A loop tryptophan lies among the strands and helices that form the binding site on this target, a PPOX class F420-dependent oxidoreductase from Gammaproteobacteria. The binder is a nanobody, numbered sequentially along its chain. All structures and binding changes described here are computational predictions, not experimental observations.

Target sequence: MANSLKDQRYLSLATQKRDATWVWTPIWFADAENGEFVAFSAGRAGKVKRIRNFSNVQVMACTVSGKALGEAHQGRARLIHDPTECDAAYQALKHKYGWQMRLLDFFSGLAGNIKRRQVIGFRIGEQL

Starting nanobody: QVQLVESGGGLVQAGGSLRLSCTASGYDFRKLIMAWYRQAPGKERELVAAINGDGNTLYADSVKGRFTISRDNTKNTVSLQMDSLKPEDTAVYYCNALLLNYRDLPGYDFWGQGTQVTVSS

Structure prediction before any mutation:
């Protein structure tokens, strides 16, 4: 189960709105090797605001188009602010996504769309 | 879902030229970062060149000055002009599209089937 998720190129992450509905978005993610996965998003993204309000999340494997490839798993997410943890998360993501991550960073910077990115950590399971 | 179709590969003598083309469909082409990657036998796939919707480019050091990436947003096509070809350029060349959503990352990437380029000495 955990190996299957760890080996996926994409996961779909569900974050909860105030009216209790779920918003599913595909994410890039990496294994932080401490039982936690890491991802990033724009700091003003809806998923960041939702995690700030409600730490409960759901995760499922998905295709590049977001189509579900398995069961949803319950989990908890947190916003990561510590600079050392953030740097480690970016390095893990760069290792996993290679040139695609580097292209994303390069062109985001040139387009003047460099915005404060928010690193997200999430764990799967009931041992909260 | 984005679909990518490459063309223009083939056999050419060293010092010659080829032009690769890739047509994208299934998404707003202007929002795609288009790229060419290549993979030689026994080697990892590597970036060759990339171009965003505004026309900004990035090249691998090994091809600067010899290769030119361009895009035609009216035909949804990205091209790679390859001049002064060397045997070391022999590889399968892959078209790649990276979907860039500045508000809500991550980016998604899509791949073509690849086209063979062979440069004889």
């Amino acid at each position: 189960m955990a190996n299957s998720l760890k080996d996926q190129r994409y996961l779909s992450l569900a974050t909860q709105k105030r009216d209790a509905t779920w918003v599913w978005t595909p994410i890039w993610f990496a294994d932080a090797e401490n039982g936690e996965f890491v991802a990033f998003s724009a700091g003003r993204a809806g998923k960041v605001k939702r995690i700030r309000n409600f730490s409960n999340v759901q995760v499922m494997a998905c295709t590049v188009s977001g189509k579900a490839l398995g069961e949803a798993h319950q989990g908890r997410a947190r916003l990561i602010h510590d600079p050392t943890e953030c740097d480690a998360a970016y390095q893990a993501l760069k290792h996993k996504y290679g040139w695609q991550m580097r292209l994303l960073d390069f062109f985001s910077g040139l387009a003047g769309n460099i915005k404060r990115r928010q690193v997200i950590g999430f764990r799967i399971g009931e041992q909260l | 879902q984005v679909q990518l179709v490459e063309s223009g590969g083939g056999l050419v003598q060293a010092g010659g030229s080829l032009r690769l083309s890739c047509t994208a469909s299934g998404y707003d082409f202007r929002k795609l970062i288009m790229a060419w990657y290549r993979q030689a036998p026994g080697k990892e796939r590597e970036l060759v060149a990339a171009i965003n919707g505004d026309g900004n480019t990035l090249y691998a050091d090994s091809v600067k000055g010899r290769f030119t990436i361009s895009r035609d947003n009216t035909k949804n096509t990205v091209s790679l002009q390859m001049d002064s070809l060397k045997p070391e350029d022999t590889a399968v060349y892959y078209c790649n599209a990276l979907l860039l959503n500045y508000r809500d990352l991550p980016g998604y990437d899509f791949w073509g089937q690849g086209t063979q380029v062979t440069v004889s000495s």

That tryptophan, Trp28, hydrogen-bonds to the backbone of Gly107 in the binder's CDR3. In the same binder loop, Asp104 and Asp109 form salt bridges with target Lys47 and Arg9, respectively. CDR1, CDR2 and framework residues cover a helical, largely hydrophobic stretch of the target from Trp99 to Leu110. The starting nanobody is the first lead, and each variant is built on and compared with the current lead.

The variant I33D/L105M is predicted to weaken binding. In CDR3, Met105 keeps the leucine's contact with target Phe40 and adds Arg117, while in CDR1 Asp33 replaces isoleucine against target Phe107. A carboxylate beside that nonpolar ring may be costly, although neither substitution is tested alone.

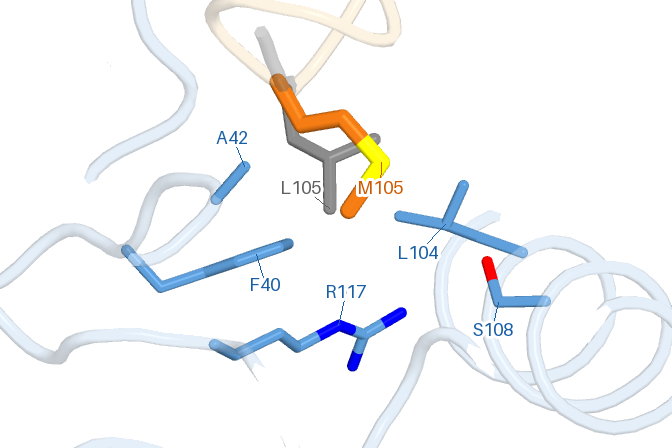
L105M near target Phe40 and Arg117, with the old side chain gray, the new one orange and target residues blue. These views use one predicted model apiece and draw its polar contacts as dashes; a bond that most other predictions lack is treated as absent in the text.

L105P/P106M is favored by the calculation and becomes the current lead. Pro105 touches target Ser41 and Leu104 as well as Phe40. Met106 retains the former proline's contacts with target Ile27 and Trp28 and extends to Tyr10 and Pro26, so broader packing by the pair plausibly explains the gain.

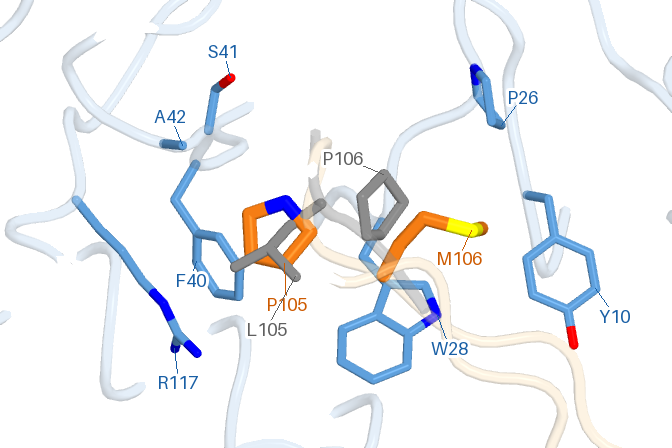
L105P/P106M among target Tyr10, Pro26, Trp28, Phe40 and Ser41.

Y102L/M106H leaves predicted binding about the same and is not retained. Binder Tyr102 meets target Leu104, Ser108 and Asn113, whereas leucine reaches only Ser108, and His106 gives up target Tyr10. New hydrogen bonds, including one from binder Asp104 to target Ser41, may compensate.

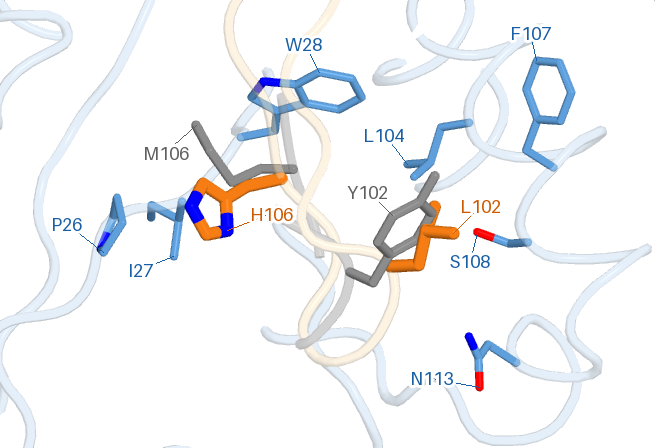
Y102L/M106H with target Pro26, Trp28, Ser108 and Asn113.

I33F/P105T is likewise expected to have little effect on affinity, and the lead stands. Phe33 rests on target Phe107 as isoleucine does. Thr105 exchanges target Leu104 for Arg117 and hydrogen-bonds to the Ala42 backbone, while the backbone of binder Arg103 bonds to target Ser41 and Ala42. These added contacts do not explain the neutral result.

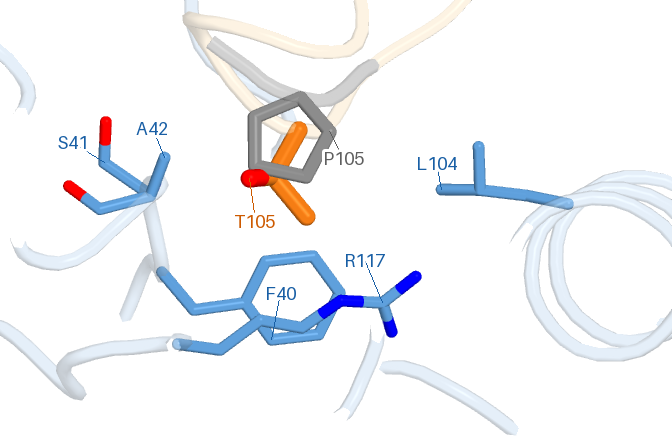
P105T beside target Phe40, Ser41, Ala42 and Arg117.

A50V/D109Y is predicted to weaken binding greatly. Val50 in CDR2 keeps alanine's partners, target Leu103 and Phe107. Tyr109 bonds to the backbone of target Gln100 but forfeits the aspartate's salt bridge to Arg9 and hydrogen bonds to Tyr10, which seems the likelier source of the penalty.

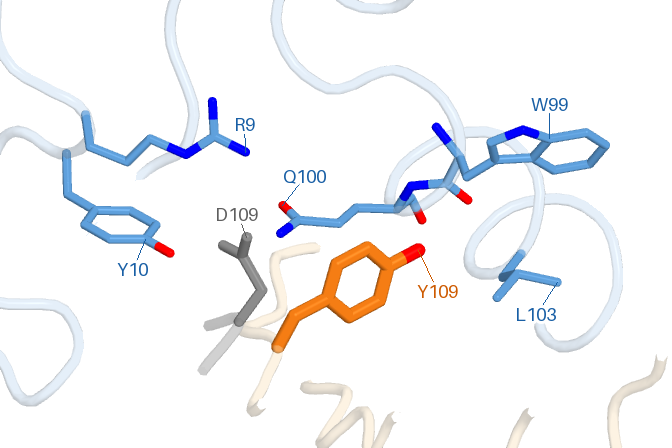
D109Y near target Arg9, Tyr10 and Gln100.

The calculation strongly disfavors I33S/N96R. In the lead, Ile33 lies against target Phe107 and Asn96, at the base of CDR3, only grazes target Gln100. The variant cannot be placed reliably on the target, so lost hydrophobic contact and crowding by arginine remain conjectures.

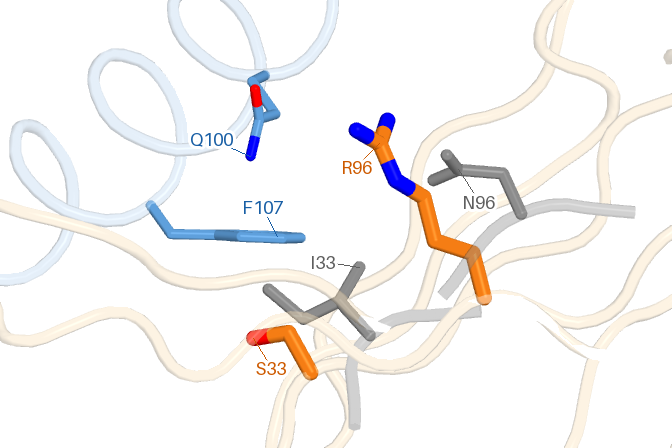
I33S/N96R with target Gln100 and Phe107.

With T57S/R103N, predicted affinity is essentially unchanged and the lead is kept. Either residue at CDR2 position 57 merely brushes target Phe106. Asn103, like the arginine, skims target Ala42 and Ala45, adding a faint contact with Lys115. Both side chains appear peripheral here.

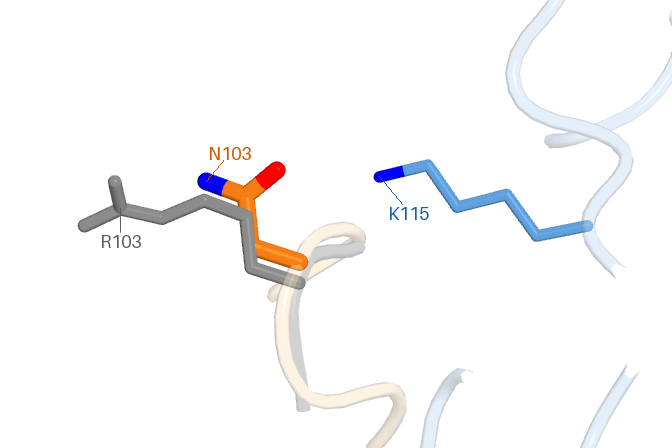
R103N near target Lys115.

Y102S/M106S is expected to reduce affinity. Ser102 has no persistent partner in place of target Leu104, Ser108 and Asn113, and Ser106 scarcely reaches the Pro26 to Trp28 segment that methionine covers on the target. Since leucine and histidine are tolerated together at these positions, the paired serines are probably too small.

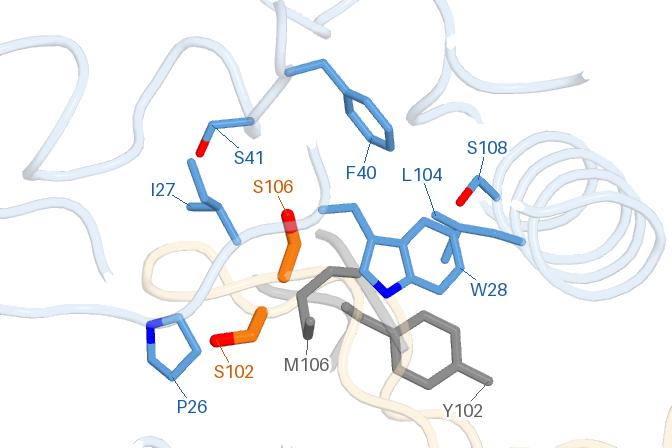
Y102S/M106S with target Pro26, Trp28, Leu104 and Ser108.

N52W/Y108W is disfavored by the calculation. Trp52 adds target Phe106 to its Phe107 contact, and Trp108 adds target Pro26 and Thr63 to Tyr10 and Val64. However, binder Ala50, Asn56 and Leu58 lose their respective contacts with target Phe107, Leu110 and Phe106, suggesting that the extra bulk displaces CDR2.

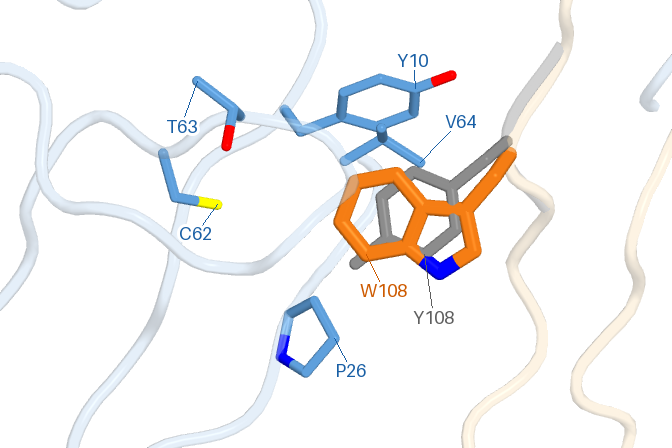
Y108W beside target Tyr10, Pro26, Thr63 and Val64.

L98F/P105Q is predicted to strengthen binding greatly and becomes the current lead. Phe98 in CDR3 keeps leucine's contacts with target Gln100 and Leu103, and its larger ring also reaches Trp28 and Leu104. Gln105 lies against target Phe40, Ser41, Ala42 and Arg117, making hydrogen bonds to Ser108 and Arg117 that a proline side chain cannot offer.

The backbone of binder Arg103 also bonds to target Ser41 and Ala42, but it does so in the neutral I33F/P105T variant too. The aromatic packing and glutamine's hydrogen bonds are therefore more persuasive explanations, though their shares cannot be separated.

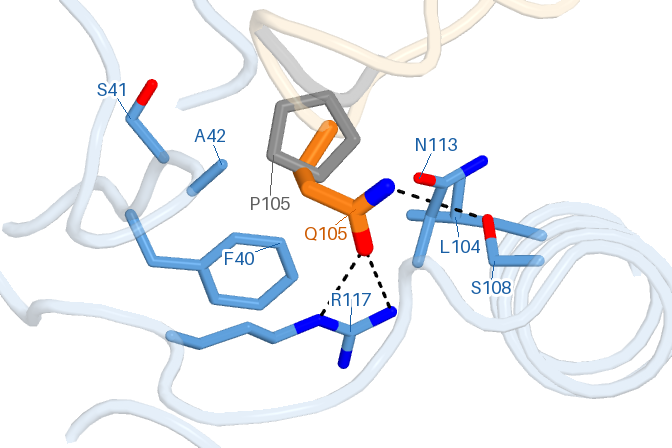
P105Q among target Phe40, Ser41, Ser108 and Arg117.

F98W/L100I is expected to reduce affinity sharply. Trp98 holds target Trp28 and Gln100 but loses Leu103 and Leu104, while Ile100 keeps target Leu104 and loses Phe107. The larger ring and altered branching may fit the helical surface poorly despite remaining hydrophobic.

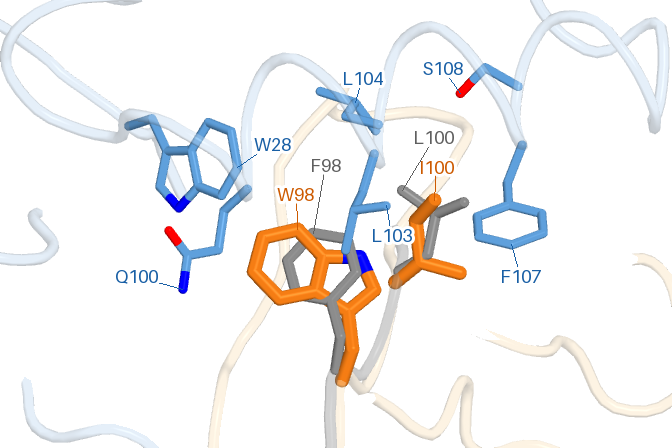
F98W/L100I with target Trp28, Leu103, Leu104 and Phe107.

For N56S/D104P, the prediction is much weaker binding. The shorter Ser56 loses target Leu110. Pro104 still touches target Pro26 but cannot form the salt bridge to Lys47, and neighboring binder Arg103 loses its backbone bonds to target Ser41 and Ala42. Both the missing charge and a constrained backbone could contribute.

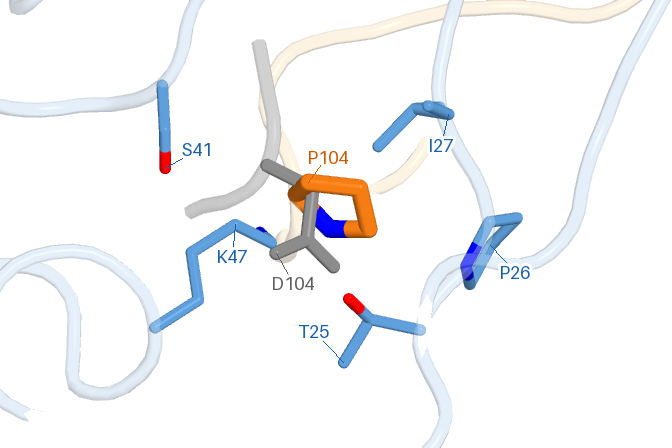
D104P near target Pro26, Ser41 and Lys47.

N52V/F110Y is predicted to weaken binding. Val52 stays on target Phe107 and Tyr110 on target Val64, yet binder Leu47, Ala50 and Asn56 part from target Leu103, Phe107 and Leu110, respectively. The resemblance to N52W/Y108W hints that Asn52 helps seat CDR2.

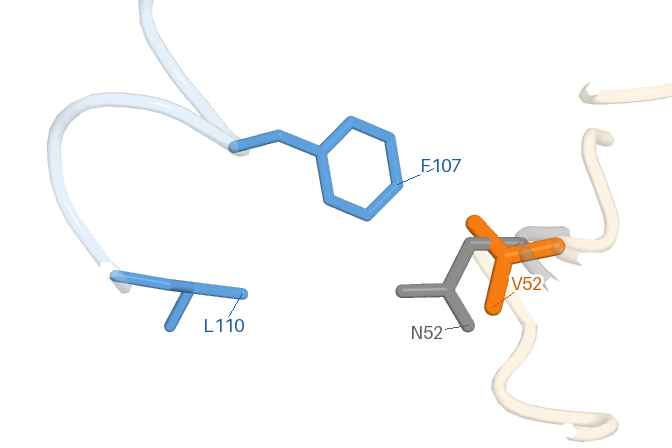
N52V beside target Phe107 and Leu110.

The calculation is indifferent to I51K/Y108V, which is not carried forward. Binder position 51 remains marginal to target Phe107, and Val108 preserves the tyrosine's contacts with target Tyr10 and Val64. An aromatic ring thus seems dispensable at 108.

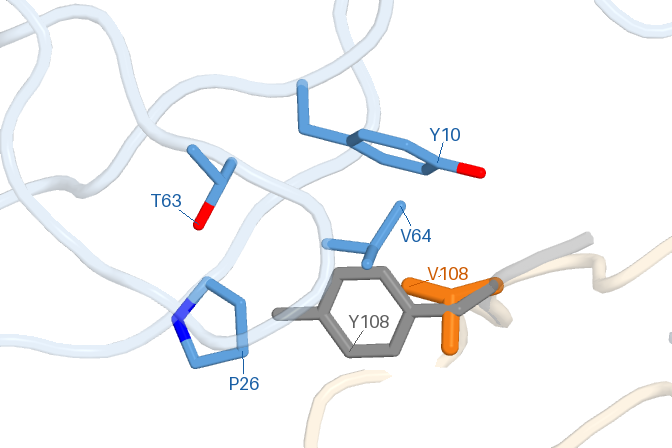
Y108V near target Tyr10 and Val64.

G107L/F110L is strongly disfavored by the calculation. Leu107 touches target Trp28 without glycine's backbone hydrogen bond, and Leu110 loses the phenylalanine's hold on target Val64. Binder Phe98 also separates from target Trp28, Gln100 and Leu104, possibly displaced by the new side chain at 107.

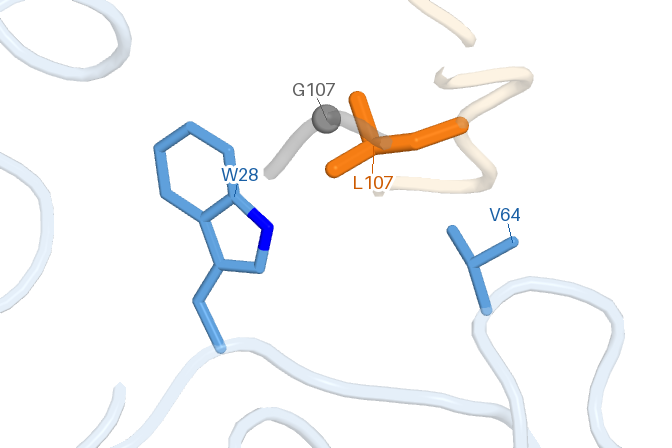
G107L with target Trp28 and Val64.

G107L/Y108M is expected to reduce affinity. Met108 keeps target Val64 but loses Tyr10. Here Leu107 preserves the backbone bond and contacts target Trp28, Gln100 and Leu104, exactly the partners that binder Phe98 again loses. This recurrence suggests that leucine competes with the phenylalanine for space.

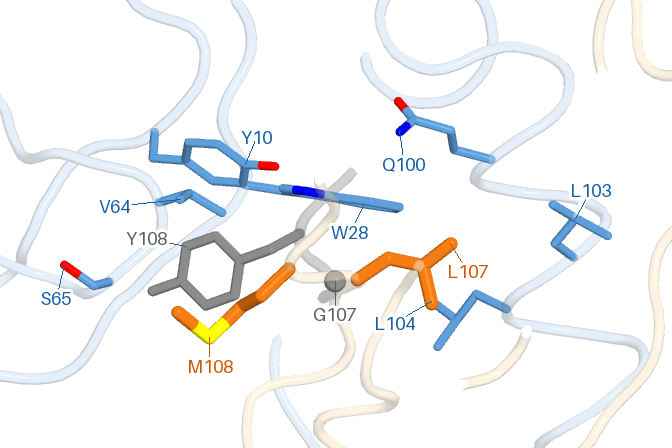
G107L/Y108M among target Tyr10, Trp28, Val64, Gln100 and Leu104.

The best design overall carries L98F/L105Q/P106M relative to the starting nanobody. It is predicted to bind far more strongly than the start, and its interface is modelled with confidence.

Final nanobody: QVQLVESGGGLVQAGGSLRLSCTASGYDFRKLIMAWYRQAPGKERELVAAINGDGNTLYADSVKGRFTISRDNTKNTVSLQMDSLKPEDTAVYYCNAFLLNYRDQMGYDFWGQGTQVTVSS

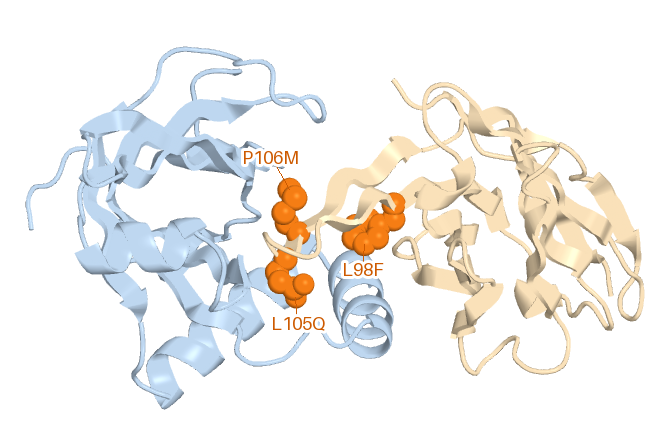
The final complex, with the target pale blue, the binder pale orange and side chains that differ from the start as orange spheres.

Against this target, the predictions favor a CDR3 that combines fitted hydrophobic packing with specific polar contacts. Around target Trp28 and the adjacent helical surface, they favor binder Phe98 and Leu100, a substantial side chain such as methionine at 106, and glycine at 107. The preferred polar partners are Gln105 for target Ser108 and Arg117, Asp104 for target Lys47, and Asp109 for target Arg9 and Tyr10. Elsewhere, they support keeping a hydrophobic residue at binder position 33 and the compact Ala50 and Asn52 against target Phe107, along with binder Phe110 on target Val64. Binder positions 51, 57, 103 and 108 appear more tolerant.

Because substitutions come in pairs, these individual preferences are inferences. The calculations argue against removing either aspartate, shrinking both 102 and 106 to serine, or adding bulk that seems to displace existing contacts, as with tryptophan at 52 or 98 and leucine at 107.